One arginine gave this site much of its character: a long, positively charged side chain on a target helix, met in the starting complex by two aromatic residues of the binder. The target was a copper amine oxidase-like N-terminal domain-containing protein from Armatimonadota, and the binder a small helical protein. The structures and binding outcomes described here all came from a structure prediction model; none was measured in a laboratory.

Target sequence: MKALVLAAIALSSVAMAGGEYPLVKVNGKPVEFKGTQPHTIVGRVMVPVRGVFEAIGAYVEYNPVNHRVTARRANEEIDLGLGDKLAHRNGAEIELDVAPLTIEGRMMVPLRFIAESLGATVDYVKDTRTVEITTNENIPGVKQPPR

Starting binder sequence: DDYEGIFRLSPEEQLAFLKREFEKHKDDPEKMALVASAAASAFWQSYPDDNLKAVLERLKEAGFSPEIRRQIADIWLFIYGPSPGEPPLEELLA

Backbone model:
Amino acid sequence: MKALVLAAIALSSVAMAGGEYPLVKVNGKPVEFKGTQPHTIVGRVMVPVRGVFEAIGAYVEYNPVNHRVTARRANEEIDLGLGDKLAHRNGAEIELDVAPLTIEGRMMVPLRFIAESLGATVDYVKDTRTVEITTNENIPGVKQPPR
Amino acid sequence: DDYEGIFRLSPEEQLAFLKREFEKHKDDPEKMALVASAAASAFWQSYPDDNLKAVLERLKEAGFSPEIRRQIADIWLFIYGPSPGEPPLEELLA
């Protein structure tokens, strides 16, 4: 048996090839996820809160009292909460297929809902198991470039 | 909301502002938690190369209580996650 070293490499390769860890790109650039990786749950790609929001250019707030995340980009605002299928986009209620949940101690959120609600286009490339997110560069945002 | 701009302050101004906000709300646990979350967000944006260890050391040197440091760390780990090779939280708070 090609022991633990090859098993570790093979496990990593099998996990990537098996589609359990979909890849995410924003405007052509891969998003690096430190620690917990994206997961597909009931057909939905779930991601850690951080990583994707920064790449999209969104500001993120977390409310630890009610476990809700608010994200803003340009004139779009969303709100979603741990274990709650009821999300909001600019105050309007939207029912999620999969509620935000915890994996490995990290809050995980539905990627397509987040990206599309904040004005991005989401395409899934089956051959590479990649979610490709494209943002609109002309949308004014609350985020400021560095001086 | 009111805290969105903290990351634009200088390091000294950030720490002074946060100290004032924690003191202002010291008898309101919900507002204390909101300030801790704002602090975590601001540090993540201001110091993207820092790990949690560096953040907690900066807070300890600035005189933040262990309780406040724990709150910031818990939020950091839940939302932003650990860095590779980072010690367990209990060791970081020791």

The arginine was target R50. In the starting complex, binder W44 and Y80 packed on it. Around it, the target offered a largely nonpolar surface that included V49, Y62 and M107, with a second arginine, R72, further off beside Y59. The binder's helix 5 lay over the nonpolar part: F78 packed on Y62, G105, R106 and M107 and shared a backbone-to-backbone hydrogen bond with M107, while I79 packed on V49, Y62 and M107. Helix 3 contributed L34 against N63, E30 against V65, and S37, whose side chain hydrogen-bonded to the backbone of Y62. On helix 1, E4 packed on Y59 and formed a salt bridge with R72. This starting design was the first baseline.

## L34P and I79L

Assuming the binder acquired L34P and I79L together, the complex was predicted to be far less stable. L34, in helix 3, had packed on target N63, and I79, in helix 5, on V49, Y62 and M107. Neither replacement could be placed reliably in the modelled complex, so no new contacts could be compared. Proline commonly disrupts a helix, which may have contributed, but the pair did not separate its effect from that of I79L. The baseline was unchanged.

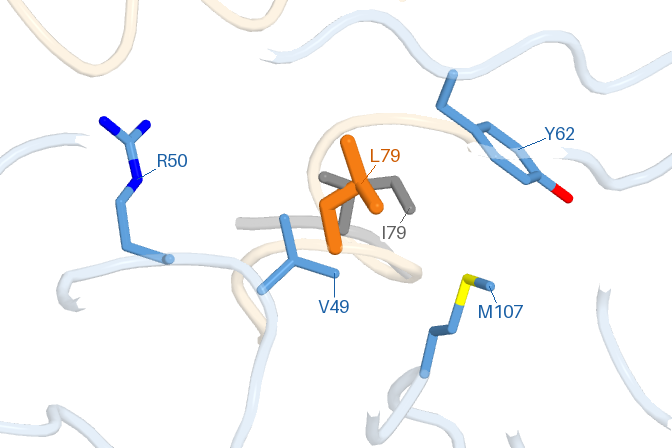
Close-up of I79L, with the old side chain in gray, the new one in orange, and target residues V49, R50, Y62 and M107 in blue. Each close-up shows one of several predicted models, with close polar atoms joined by dashes; the text counts only contacts that most of the models share.

## A33F and I79V

The effect of A33F with I79V on binding, judged against the baseline, was predicted to be a large reduction. A33, in helix 3, had made only slight contact with target P64 and V65; I79 had its packing on V49, Y62 and M107. The variant's pose was too uncertain to show what replaced these contacts. Phenylalanine is much larger than alanine and valine smaller than isoleucine, so either a crowded helix 3 or a thinner helix 5 contact was a possible cause. The starting design remained the baseline.

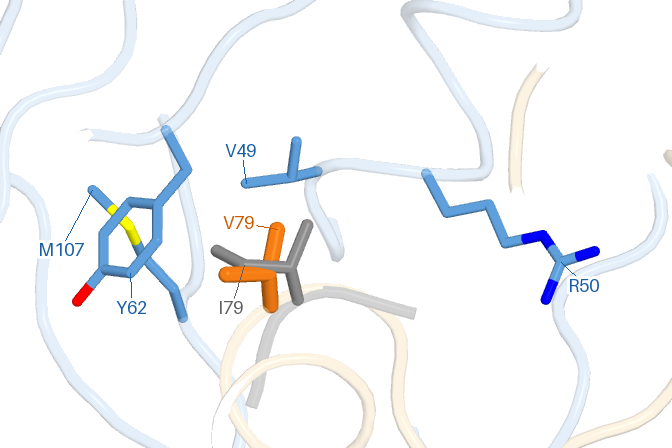
Close-up of I79V, with target residues V49, R50, Y62 and M107.

## L77F and P82E

Taken together, L77F and P82E gave a variant predicted to bind the target far more tightly than the baseline. L77, near the end of helix 5, had only grazed G105 and R106. F77 packed on both, and its backbone hydrogen-bonded to R106. P82, in the following loop, had lightly touched K34 and R106; E82 packed on R50, formed a salt bridge with it, and shared a backbone-to-backbone hydrogen bond with G35. It also sat near the like-charged E54. Elsewhere, the backbone of binder P48 gained a hydrogen bond to R50. The opposite charges of E82 and R50 offered a plausible reason for part of the gain, though the edits were not tested apart. Both were carried into the new baseline.

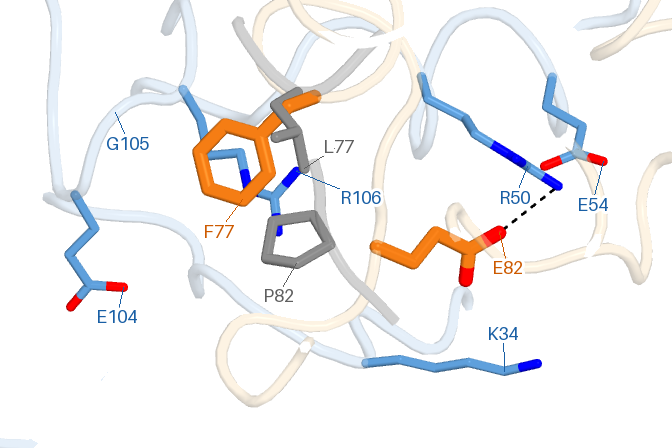
Close-up of L77F and P82E, the old binder laid onto the new pose, with target residues including R50, G105 and R106.

## E4F and F78D

If one had to sum up E4F with F78D in a word, it would be "worse", and by a large predicted margin. E4, in helix 1, had packed on Y59 and paired with the charge of R72. F78, in helix 5, now packed on Y62, L82, T102, R106 and M107, besides its backbone bond with M107. No dependable pose emerged for the variant. Aspartate is small and charged, a poor match for the nonpolar surroundings of F78, which may explain some of the loss. Neither replacement was kept.

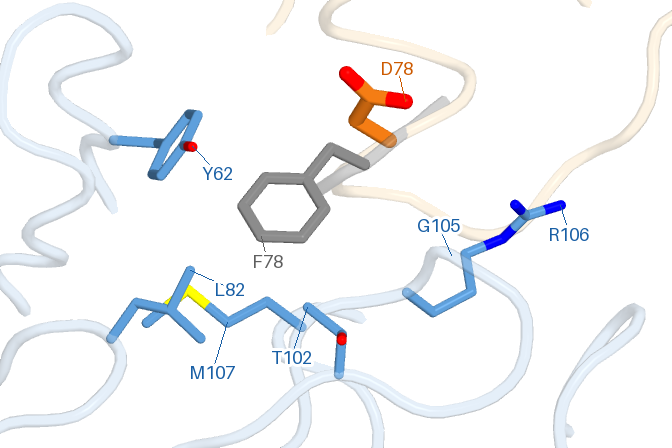
Close-up of F78D, with target residues Y62, L82, T102, G105, R106 and M107.

## F78W and I79Y

Swapped into the baseline, F78W and I79Y together were predicted to impair binding severely. The two positions are neighbours in helix 5, and both had packed on Y62 and M107, with I79 also reaching V49 and F78 reaching L82, T102 and R106. The variant could not be positioned with any certainty. Both new side chains were aromatic and larger than the old ones, so a lack of room was a reasonable inference, although not one the model displayed directly. The baseline kept F78 and I79.

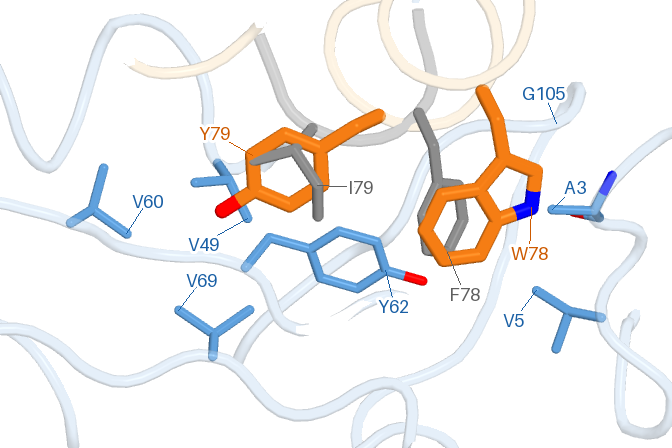
Close-up of F78W and I79Y, with target residues including V49, V60, Y62 and V69.

## E4Y and E30M

Assuming the binder acquired E4Y and E30M, the complex was predicted to be far less stable. Here the pose could be read. Y4 still packed on Y59 but no longer had the salt bridge that E4 had made with R72, since tyrosine carries no negative charge at neutral pH. In helix 3, M30 packed on V65 just as E30 had. The lost charge pair was the one visible difference, yet it seemed too little to account for so large a drop, and the edits were not isolated. The baseline stood.

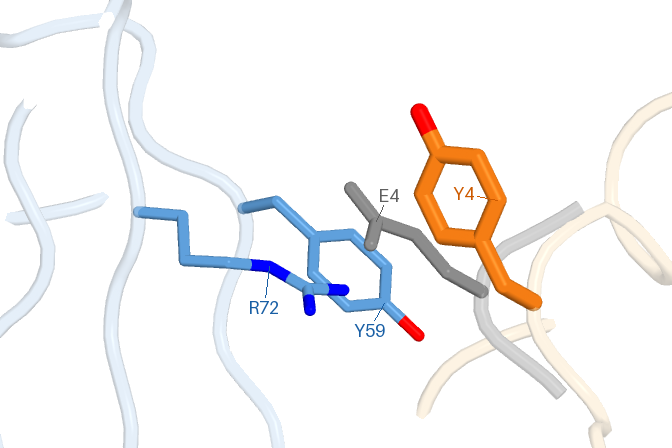
Close-up of E4Y, with target residues Y59 and R72.

## L34D and I79N

The effect of L34D with I79N on binding, judged against the baseline, was predicted to be a large reduction. L34 by now packed on both N63 and V65, and I79 held its place against V49, Y62 and M107. The contacts of D34 and N79 could not be determined with confidence. Both replacements exchanged a nonpolar side chain for a polar one, which probably suited V65 and the V49 surface less well. Which of the two mattered more was left open, and neither was carried forward.

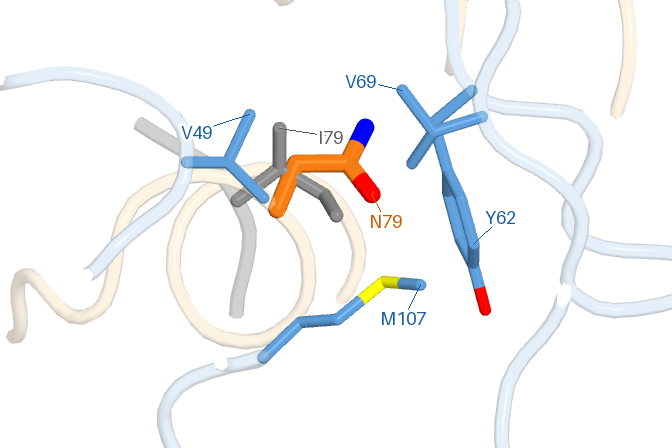
Close-up of I79N, the variant laid onto the earlier design's pose, with target residues V49, Y62, V69 and M107.

## D1R and I75F

Taken together, D1R and I75F gave a variant predicted to bind the target far less tightly than the baseline. D1, in the loop before helix 1, had come only lightly near E61 and R72, and R1 made no lasting contact. In helix 5, F75 packed on Y62 and P64, as I75 had. The losses appeared elsewhere: the P48 hydrogen bond to R50, F77's packing on G105 and F78's on L82. The bulkier ring at position 75 may have shifted its neighbours, but this was not isolated. I75 and D1 were retained.

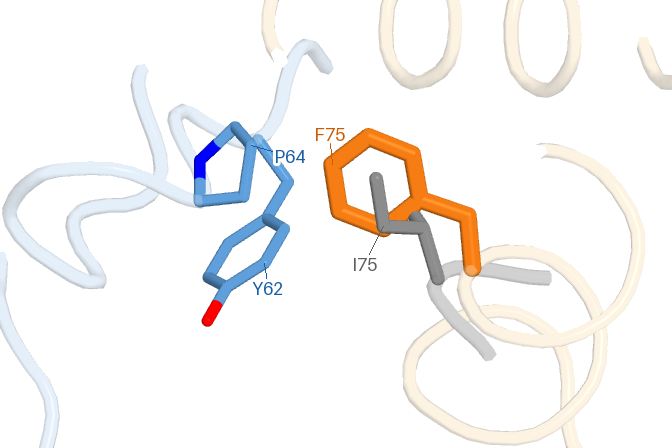
Close-up of I75F, with target residues Y62 and P64.

## P48M and F78D

If one had to sum up P48M with F78D in a word, it would again be "worse", with a large predicted loss. P48 sat in a loop, where its backbone hydrogen-bonded to R50, while F78 kept its broad packing on Y62, L82, T102, R106 and M107. The variant yielded no trustworthy pose. As before, a charged aspartate was a poor chemical substitute for phenylalanine on this surface; the contribution of M48 could not be told. The baseline did not change.

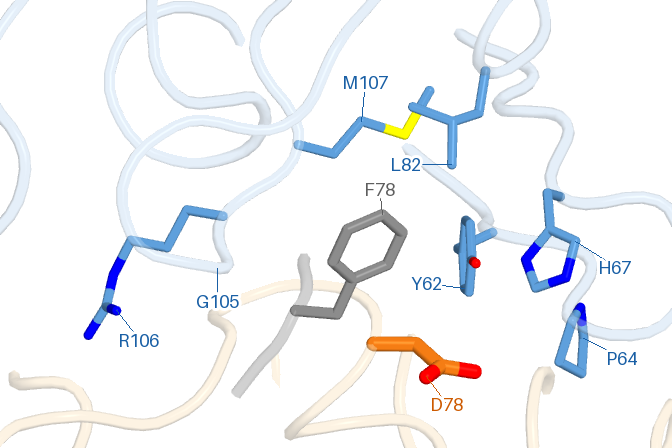
Close-up of F78D, with target residues including Y62, L82, R106 and M107.

## E4R and Y80W

Swapped into the baseline, E4R and Y80W together were predicted to improve binding. R4 still packed on Y59 but now lay near R72, a like charge where there had been a salt bridge. In helix 5, Y80 had packed on V60, bonded to the V60 backbone through its side chain, and bonded to R50 through its own backbone. W80 gave up the V60 bond, kept the one to R50, and packed on both R50 and V60. F7 also gained packing on Y59, while S41 lost a bond to the V60 backbone and Q45 its packing on Y59. Tryptophan's larger aromatic surface may have helped at R50; the contacts gave no clear reason to credit R4. Both replacements entered the new baseline.

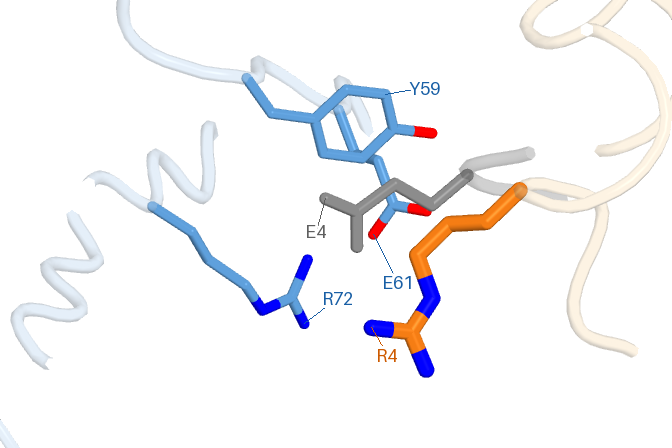
Close-up of E4R, with target residues Y59, E61 and R72.

## P48M and I79M

Assuming the binder acquired P48M and I79M, the complex was predicted to be far less stable. M79 kept the packing on V49, Y62 and M107 and even added V69, so its own contacts did not explain the result. M48 only grazed R50, without the backbone hydrogen bond of P48. Further away, I75 lost its packing on Y62, F78 its packing on L82, and E82 its backbone bond with G35. The damage was therefore spread across the interface, and its origin stayed uncertain. Neither methionine was adopted.

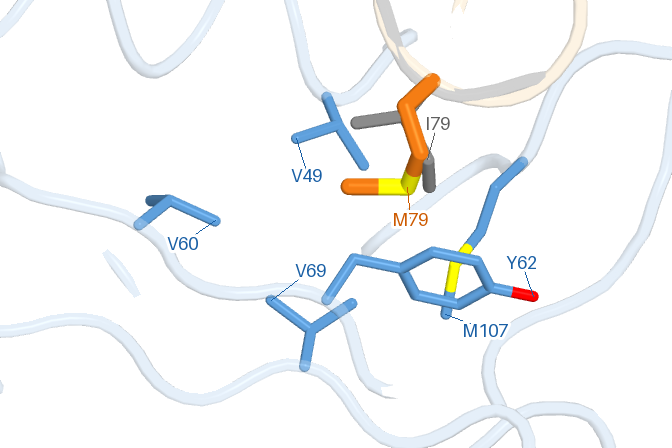
Close-up of I79M, with target residues V49, V60, Y62, V69 and M107.

## I79N and W80Y

The effect of I79N with W80Y on binding, judged against the baseline, was predicted to be a large reduction. I79 had packed on V49, Y62 and M107, and W80 on R50 and V60, with a backbone hydrogen bond to R50. The new contacts could not be resolved. Asparagine's polar side chain was probably a poor partner for V49 and M107, and tyrosine offered less aromatic surface than tryptophan, but the shares of the two were not separable. I79 and W80 stayed in the baseline.

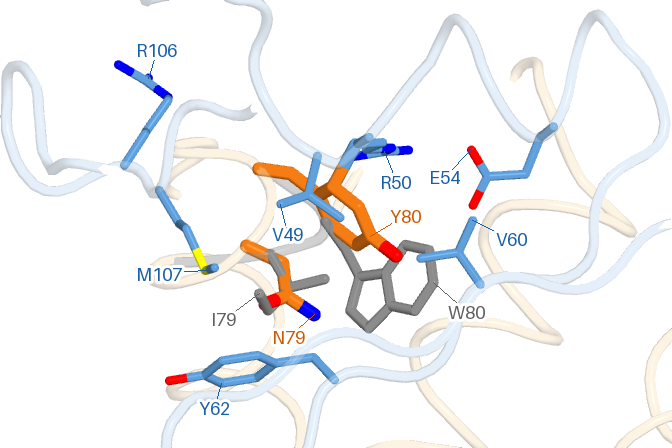
Close-up of I79N and W80Y, with target residues including V49, R50, V60 and M107.

## E30Y and G81W

Taken together, E30Y and G81W gave a variant predicted to bind the target less tightly than the baseline. Locally, nothing looked lost. Y30 kept its packing on V65 and added a hydrogen bond to N63; W81, in the loop after helix 5, kept the backbone bond to R106 and added packing on it. Elsewhere, F7 no longer packed on Y59, nor A33 on P64. These distant losses were modest, and the contacts did not fully explain the decline. The baseline was kept.

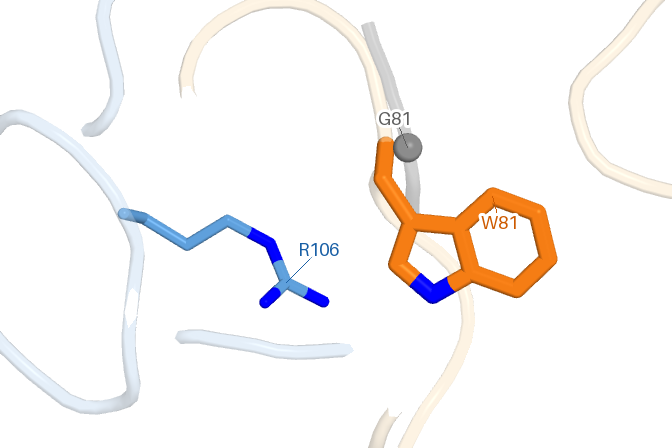
Close-up of G81W, the old binder laid onto the new pose, with target residue R106.

## F77L and E82A

If one had to sum up F77L with E82A in a word, it would be "worse", by a plain predicted margin. L77 kept the backbone hydrogen bond to R106 but lost the packing on G105 and R106. A82 only brushed K34, without E82's packing on R50 or its backbone bond with G35. The backbone bonds from P48 to R50 and from G81 to R106 also disappeared, despite some new contacts around Y59, V60 and R72. Both new side chains were smaller, which plausibly left less surface in contact. F77 and E82 remained.

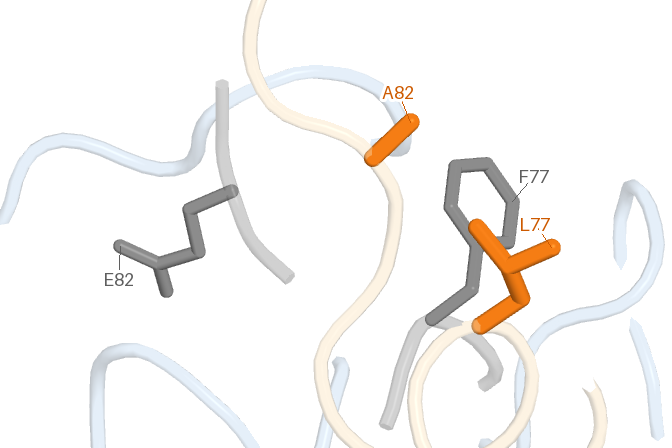
Close-up of F77L and E82A, the old binder laid onto the new pose, with no target residue near enough to be drawn.

## F78I and I79V

Swapped into the baseline, F78I and I79V together were predicted to impair binding severely. I78 kept the backbone-to-backbone bond with M107 but packed on M107 alone, losing Y62, L82, T102 and R106. V79 packed only on Y62, no longer on V49 or M107. Both replacements were nonpolar, so polarity was not the issue; their smaller size was the likelier reason for the lost packing. F7 and A33 also lost contacts, with Y59 and P64. The baseline was unaltered.

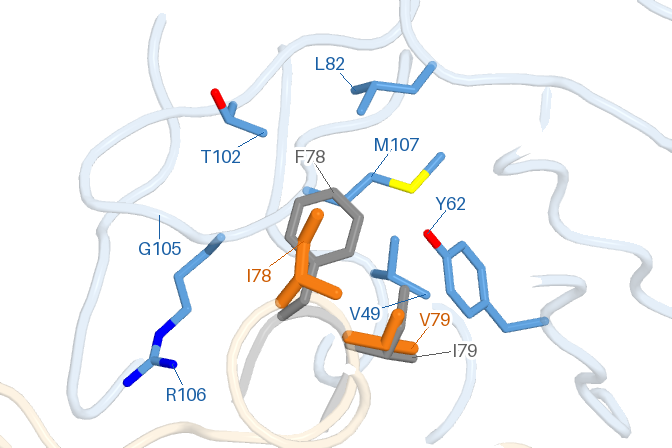
Close-up of F78I and I79V, with target residues including V49, Y62, L82 and M107.

## E30M and F78S

Assuming the binder acquired E30M and F78S, the complex was predicted to be far less stable. E30 had packed on V65, and F78 on Y62, L82, T102, R106 and M107. No reliable pose was obtained. Serine is small and polar, so it could hardly have replaced the broad contact of phenylalanine, though E30M may also have played a part. Neither replacement was carried forward.

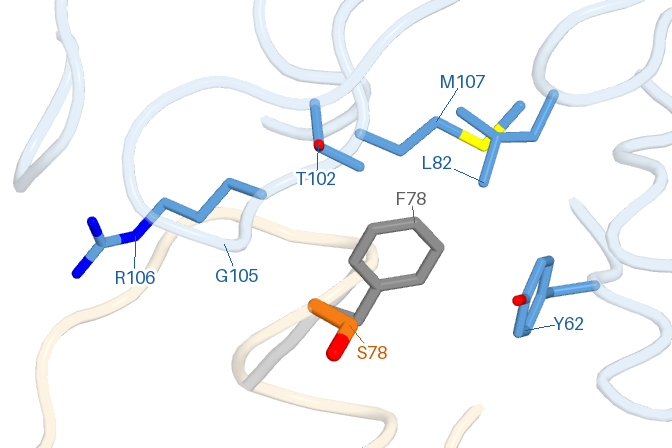
Close-up of F78S, with target residues Y62, L82, T102, G105, R106 and M107.

## The design that remained

The best design overall was the variant carrying L77F, P82E, E4R and Y80W, predicted to bind far better than the starting design.

Final binder sequence: DDYRGIFRLSPEEQLAFLKREFEKHKDDPEKMALVASAAASAFWQSYPDDNLKAVLERLKEAGFSPEIRRQIADIWFFIWGESPGEPPLEELLA

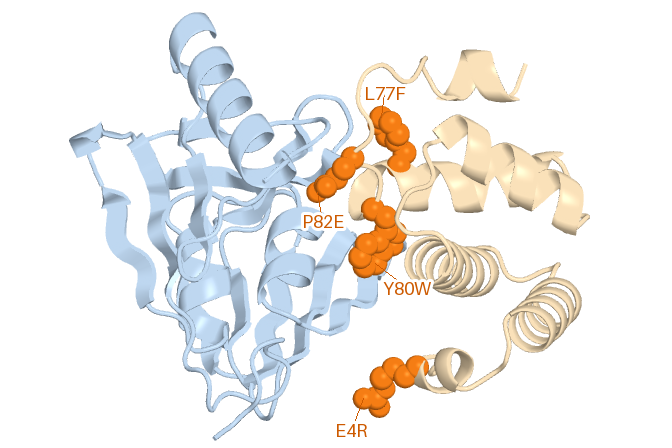
The whole final complex, target in pale blue and binder in pale orange, with the side chains that differ from the start shown as orange spheres.

## What this target wants from a binder

The predictions favored a helix 5 that lays a nonpolar, closely fitted face on the target. Position 78 called for phenylalanine, against Y62, L82, T102, R106 and M107: aspartate, serine, isoleucine and tryptophan all appeared in much weaker variants. Position 79 favored isoleucine, against V49, Y62 and M107; leucine, valine, methionine, tyrosine and asparagine all fared badly there. Every one of these tests included a second edit, so the pattern was consistent rather than proven.

Around that core, the predictions favored an aromatic residue at 77 for G105 and R106, tryptophan at 80 for R50 and V60, and glutamate at 82 near R50. The first and last came in together and were weakened together, so their separate worth is unknown. Arginine at 4 came in with tryptophan at 80, and its closeness to R72 makes it a doubtful lesson on its own.

On helix 3, leucine at 34 suited N63 and V65, and the predictions gave no support for proline or aspartate there. E30, A33 and P48 were also best left alone, though their replacements were never tested singly. Above all, the predictions advised against polar or poorly sized side chains at 78 and 79, and against judging a replacement by its own contacts alone: several variants kept or gained local contacts and were still predicted to bind less well.